# Shaping a minibinder against a GGDEF domain protein

The target is a GGDEF domain-containing protein from Eubacteriales, possibly represented here by a single domain. Its site is a helical surface that mixes nonpolar, polar and acidic side chains.

Target sequence: MTIKDLLEACTKVEVNTAMHSNPLTGLPGNLLIDQEILYRVLNDSPYCIIYFDIDNFKSYNDAYSFQSGDMMLMLLADILKKAASRNEFIGHIGGDDFIVICDYHEAENYCEEVIERFSNRVSSLYHKEDMDRGYIISKNRRGITEDFPIASLSIAGISNRVKAYKDMDAFSADIAKLKKKCKRQNGSYYEIE

Starting binder, 63 residues: MSEEEFIKRLKKIFFQLREALVQYGPHEEIFEMTEITMELFKKDPSDEAVETLEELEERIENN

The predicted pose of the binder on its target:
Amino acid sequence: MTIKDLLEACTKVEVNTAMHSNPLTGLPGNLLIDQEILYRVLNDSPYCIIYFDIDNFKSYNDAYSFQSGDMMLMLLADILKKAASRNEFIGHIGGDDFIVICDYHEAENYCEEVIERFSNRVSSLYHKEDMDRGYIISKNRRGITEDFPIASLSIAGISNRVKAYKDMDAFSADIAKLKKKCKRQNGSYYEIE
Amino acid sequence: MSEEEFIKRLKKIFFQLREALVQYGPHEEIFEMTEITMELFKKDPSDEAVETLEELEERIENN
């Protein structure tokens, strides 16, 4: 095997990795995410699968810009990576939806660290006037001017500490229900079941 | 083929493909077979689904 053969193999790996990554954040995209989730569910070693989304992200984009929104997504991606100390899998589903997969059950400290870091850093993405007021002014889905909170995180996690899943349908139903519960809470909120 | 045997054989293929990704890296053929395998988990073991499963098994055995 020549040096040329090794370089060609490395280049092919880099191209295939890029094809399956989110173009904004460079994080693993949906094929890799789905593979990892299915692997964890079928293998049934300890796991916690955690979904993150940004509350009020659309209103932020509407008030500021899509470019500013991209900076918020990059901020969250950076925070998820910096809070990861145990080789957690981090993926970007799309838009403001992210996922973290732990090989352990007790992920509360990870979630709390992410919330703390986000709360501390998100203010840099707002004009001082908006931060001093404590909310932004934007249009709701009916086009009417309305006050929207500063962005926060809704975090929903499922572990296999109590329940073992046999297939993805049951898992998907449970996580969808938990995500709805978490979105109804004020401010940043996490729950792990 | 029974649903139980279909799932058992799909799991074997899936784990083999994951090991190949770990050992050899993200090659396009491995990704393709993984995607097909994950879609088969959503299906009943129809004649078509079983044929696809058997084709995957052959591709893995020959590589």

The site comprises target Val13, Asn16, Thr17 and His20, together with a stretch from Leu31 to Asn43. The binder meets it with two helices and a loop. All structures and effects on binding are computed, so they are plausible estimates and not measurements. Each candidate is made from the incumbent, the best design so far, and compared with it.

## The face of helix 2

What does Phe41Tyr do in binder helix 2?

Prediction: Binding is expected to be much weaker. Phe41 rests against target Leu38 and Leu42, and with tyrosine the binder has no reliable placement. The added hydroxyl may be costly to bury beside leucines.

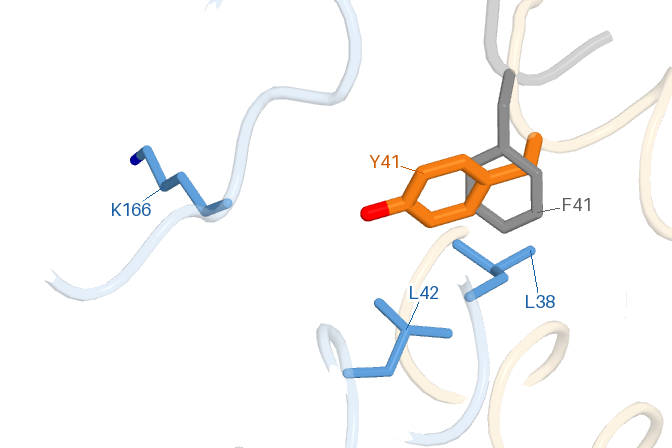
Phe41Tyr with target Leu38, Leu42 and Lys166, showing the old side chain in gray, the new in orange and target residues in blue. These views use one predicted model apiece and draw its polar contacts as dashes; the discussion ignores those that don't recur across predictions.

How does Phe31Trp fare, earlier in the same helix?

Prediction: The mutation is predicted to be tolerated, and the incumbent stays. Phe31 touches target Asn16, His20, Leu31 and Leu32. Tryptophan keeps Leu32 and reaches Gln35, while binder Pro26 loses its backbone hydrogen bond to target Asn16. The gains and losses may cancel.

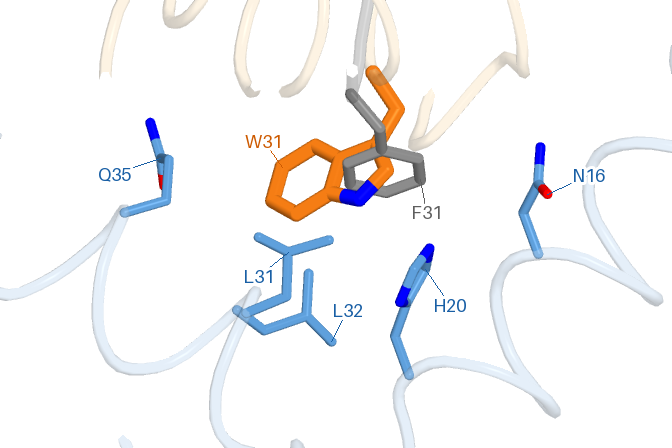
Phe31Trp with target Asn16, His20, Leu31, Leu32 and Gln35.

What follows from Thr34Glu, one turn along?

Prediction: Predicted binding is far weaker. Thr34 lies against target Gln35, and the candidate yields no dependable complex. A long, charged side chain may not fit here.

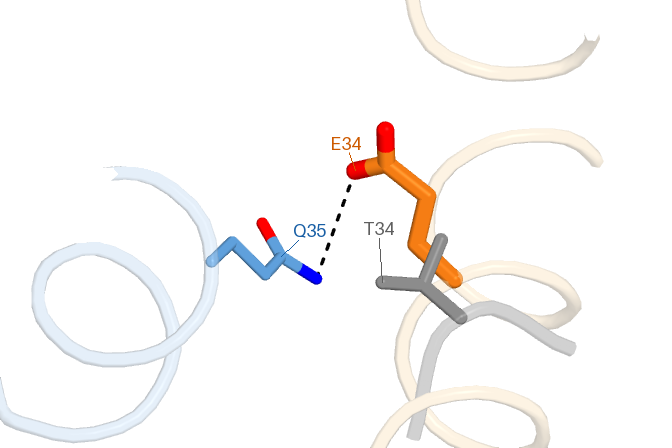
Thr34Glu with target Gln35.

## Opposite target Gln35 to Leu42

What is the effect of Arg18Met in binder helix 1?

Prediction: This is predicted to be severely damaging. Arg18 forms a salt bridge with target Glu36 and leans on Tyr39. Methionine leaves the binding arrangement uncertain, perhaps because it offers the carboxylate no polar partner.

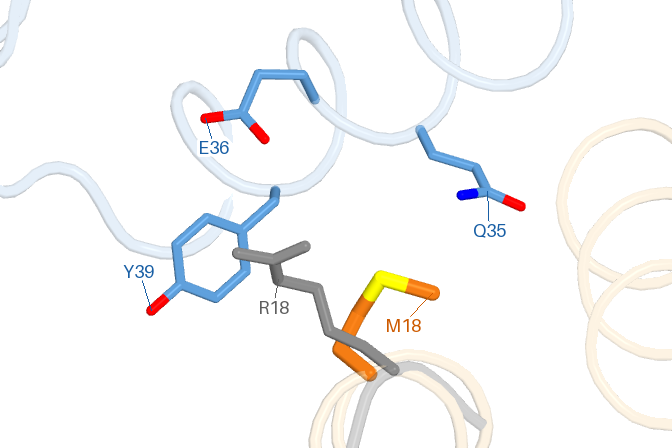
Arg18Met with target Gln35, Glu36 and Tyr39.

And Phe14Lys, a turn earlier?

Prediction: Much weaker binding is predicted. Phe14 nestles among target Gln35, Leu38, Tyr39 and Leu42, whereas the lysine candidate cannot be placed with confidence. It probably puts a charge where the site favors nonpolar packing.

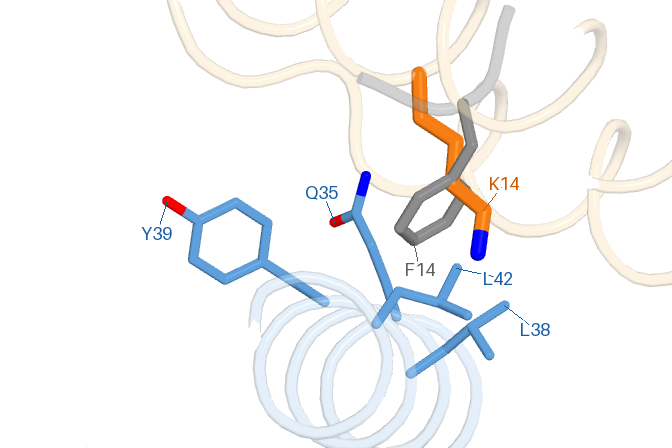
Phe14Lys laid onto the earlier design's pose, with target Gln35, Leu38, Tyr39 and Leu42.

How does Phe41Leu compare in helix 2?

Prediction: The mutation is predicted to be damaging. No trustworthy arrangement replaces the ring's contacts with target Leu38 and Leu42. Leucine costs less than tyrosine did, suggesting that nonpolar character helps but phenylalanine's shape also matters.

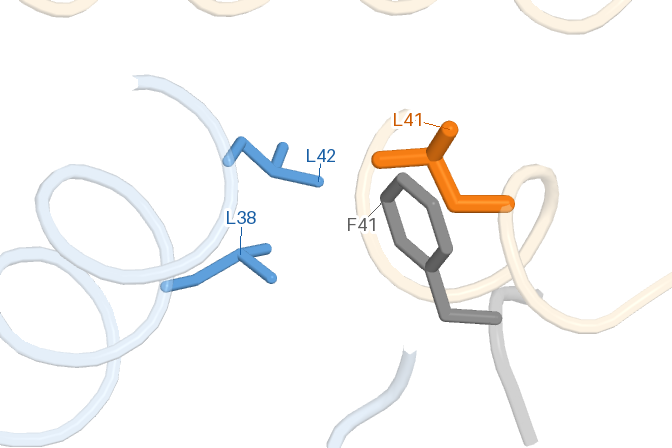
Phe41Leu with target Leu38 and Leu42.

What happens with Arg18Tyr in helix 1?

Prediction: Predicted binding is stronger, and this candidate becomes the incumbent. The salt bridge to target Glu36 gives way to a hydrogen bond, and the ring lies against Gln35, Glu36 and Tyr39. Given the methionine result, the position seems to favor packing combined with a hydrogen bond donor, without requiring a charge.

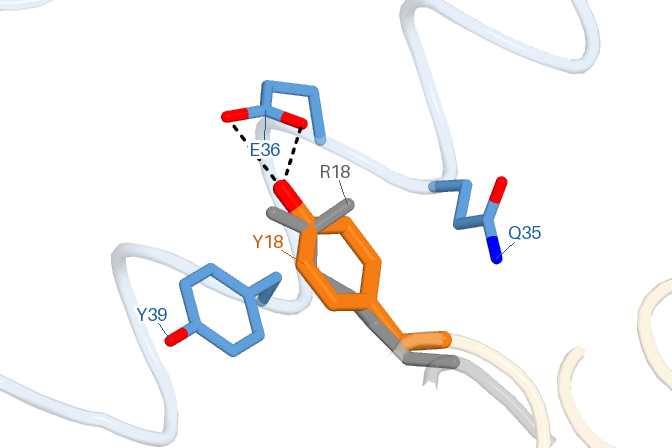
Arg18Tyr with target Gln35, Glu36 and Tyr39.

## The early turns of helix 2

Does Glu35Ala in binder helix 2 change anything?

Prediction: Predicted binding is about the same, so the incumbent keeps Glu35. Glutamate contacts target Leu31, which alanine only grazes. That contact apparently contributes little.

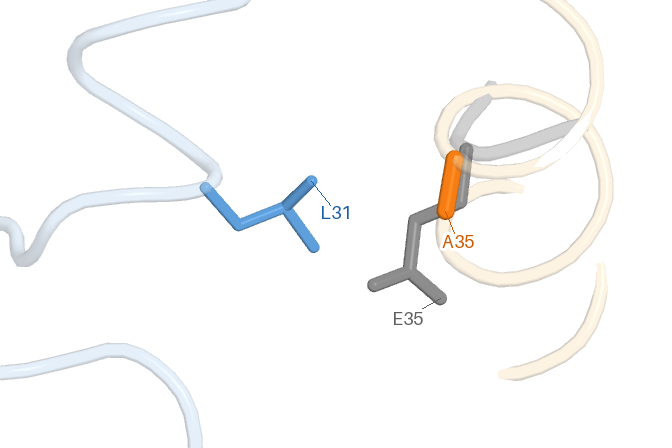
Glu35Ala with target Leu31.

What comes of Phe31Leu, one turn back?

Prediction: It is predicted to be advantageous and joins Tyr18 in the incumbent. Of the ring's contacts with target Asn16, His20, Leu31 and Leu32, leucine retains only His20. Binder Phe41 also loses touch with target Leu42. These losses do not explain the improvement.

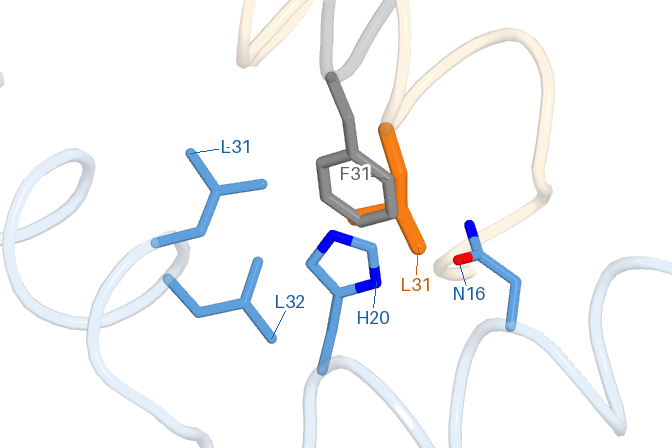
Phe31Leu with target Asn16, His20, Leu31 and Leu32.

How does Glu28Ile do near the start of the helix?

Prediction: Weaker binding is predicted. Glu28 lies against target Lys12 and Asn16, while isoleucine merely brushes Asn16. A flexible acidic side chain may better suit these polar neighbors, one of them positively charged.

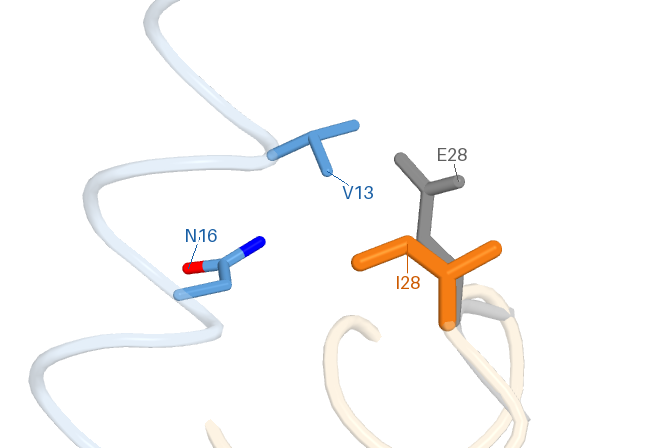
Glu28Ile, with the old binder laid onto the new pose, beside target Val13 and Asn16.

## Across both binder helices

What does Phe15Tyr bring to helix 1?

Prediction: The change is predicted to be tolerated, but it is not carried forward. In the incumbent, Phe15 touches target Tyr39 and Leu42, and tyrosine keeps only Tyr39. Either aromatic ring may be enough here.

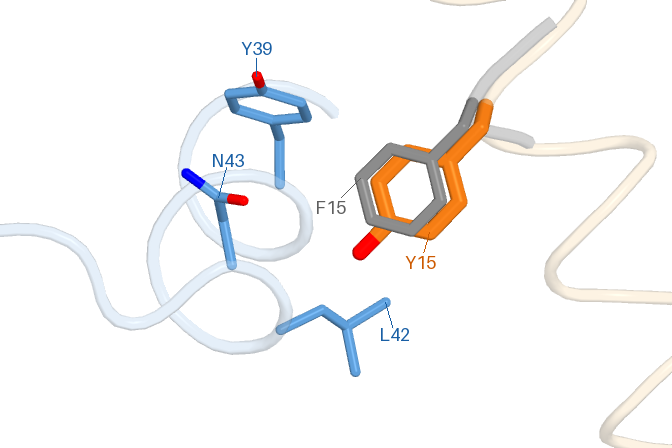
Phe15Tyr with target Tyr39, Leu42 and Asn43.

What about Phe41Glu in helix 2?

Prediction: Predicted binding becomes far weaker. The incumbent's Phe41 sits against target Leu38, and glutamate gives no convincing complex. Together with tyrosine and leucine, this suggests a need for a large, wholly nonpolar side chain.

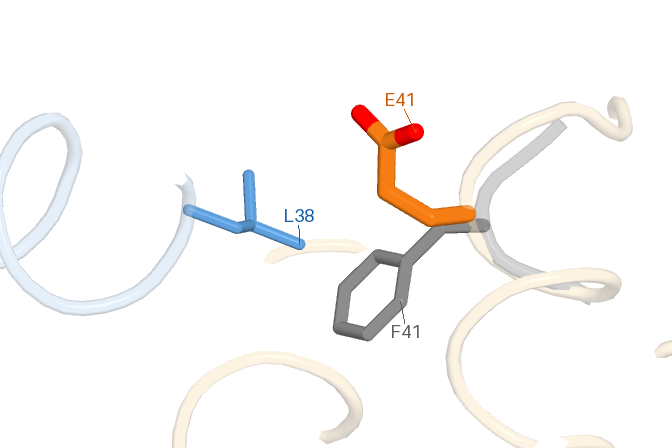
Phe41Glu with target Leu38.

How does the binder respond to Leu31Arg in helix 2?

Prediction: The mutation is predicted to be highly damaging. Arginine keeps leucine's contact with target His20, reaches target Leu31 and hydrogen bonds to Asn16. The binder shifts, and its Phe41 regains target Leu42. The added contacts do not account for the result, though a charge may be costly where the accepted side chains are all hydrophobic.

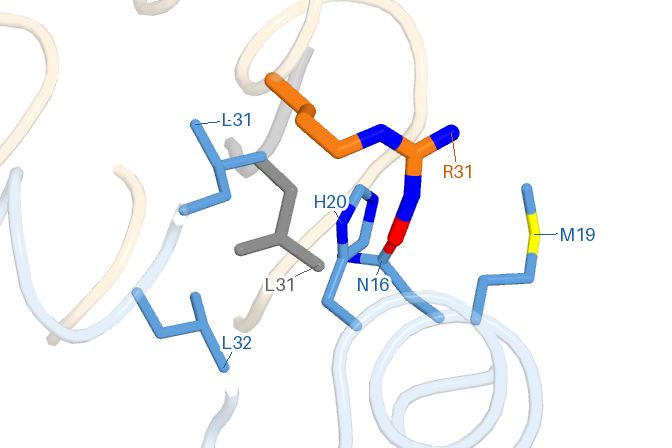
Binder Leu31Arg with target Asn16, Met19, His20, Leu31 and Leu32.

Where does Leu21Tyr in helix 1 lead?

Prediction: Stronger binding is predicted, making this candidate the incumbent. Leu21 hardly reaches target Leu32 and Gln35, while tyrosine settles against both. Binder Leu31 also gains target Leu31 and Leu32, and binder Phe41 regains target Leu42. The larger side chain probably fills a gap and helps seat both helices.

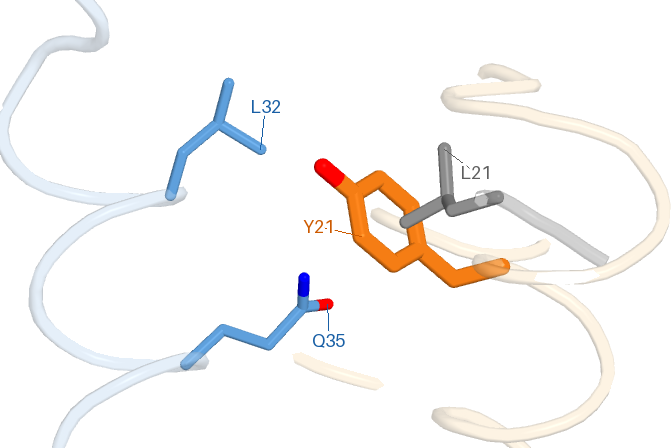
Leu21Tyr with target Leu32 and Gln35.

What results from Lys11Met, earlier in helix 1?

Prediction: Binding is predicted to be much weaker. Lys11 rests on target Leu42, and with methionine the binder's position is uncertain. That contact does not explain the loss, since methionine should also suit a leucine neighbor.

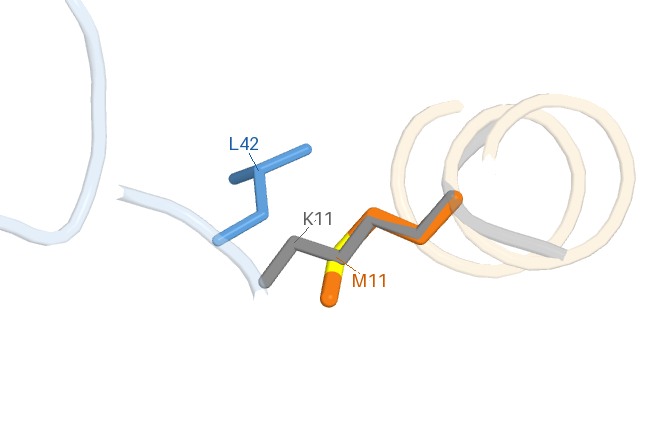
Lys11Met laid onto the earlier design's pose, with target Leu42.

How does Thr34Val play out in helix 2?

Prediction: It is predicted to be very damaging. Threonine contacts target Gln35, and the similarly shaped valine gives no reliable complex. Since glutamate also fares badly, small size and a hydroxyl may both matter, although no hydrogen bond from Thr34 to the target is seen.

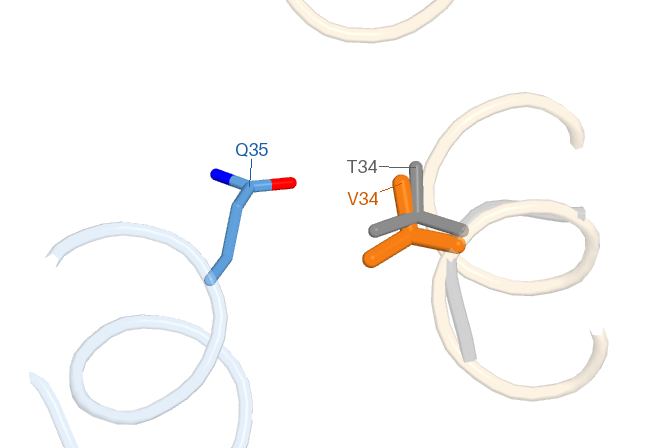
Thr34Val laid onto the earlier design's pose, with target Gln35.

## The whole interface

The best design carries Arg18Tyr, Leu21Tyr and Phe31Leu. Its predicted binding is far stronger than that of the starting binder, and its interface is modelled with confidence.

Final sequence: MSEEEFIKRLKKIFFQLYEAYVQYGPHEEILEMTEITMELFKKDPSDEAVETLEELEERIENN

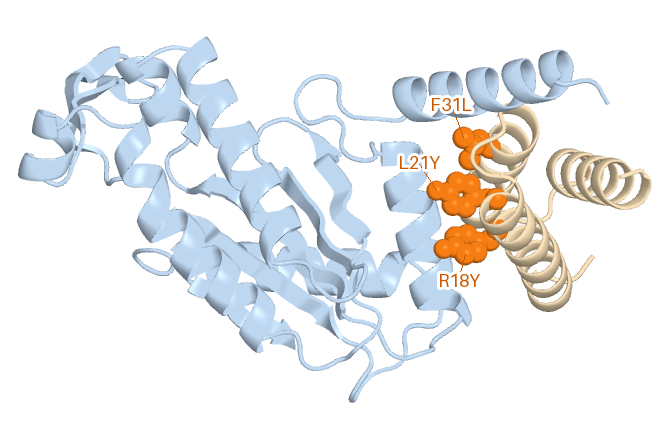
The final complex, with the target pale blue, the binder pale orange and the side chains from Arg18Tyr, Leu21Tyr and Phe31Leu as orange spheres.

The predictions favor aromatic cover for target Leu38, Tyr39 and Leu42, supplied by phenylalanine at binder positions 14 and 41 and either phenylalanine or tyrosine at 15. They favor tyrosine at 18, which both packs and hydrogen bonds to target Glu36, and at 21, where it reaches target Leu32 and Gln35. Binder position 31 prefers a hydrophobic side chain, with leucine the best of those tried.

The predictions also favor keeping the binder's polar Lys11, Glu28 and Thr34, while its Glu35 can give way to alanine. The changes to avoid are charges at binder positions 14, 31, 34 and 41, a smaller or hydroxyl-bearing side chain at 41, and nonpolar replacements at 11, 18, 28 and 34.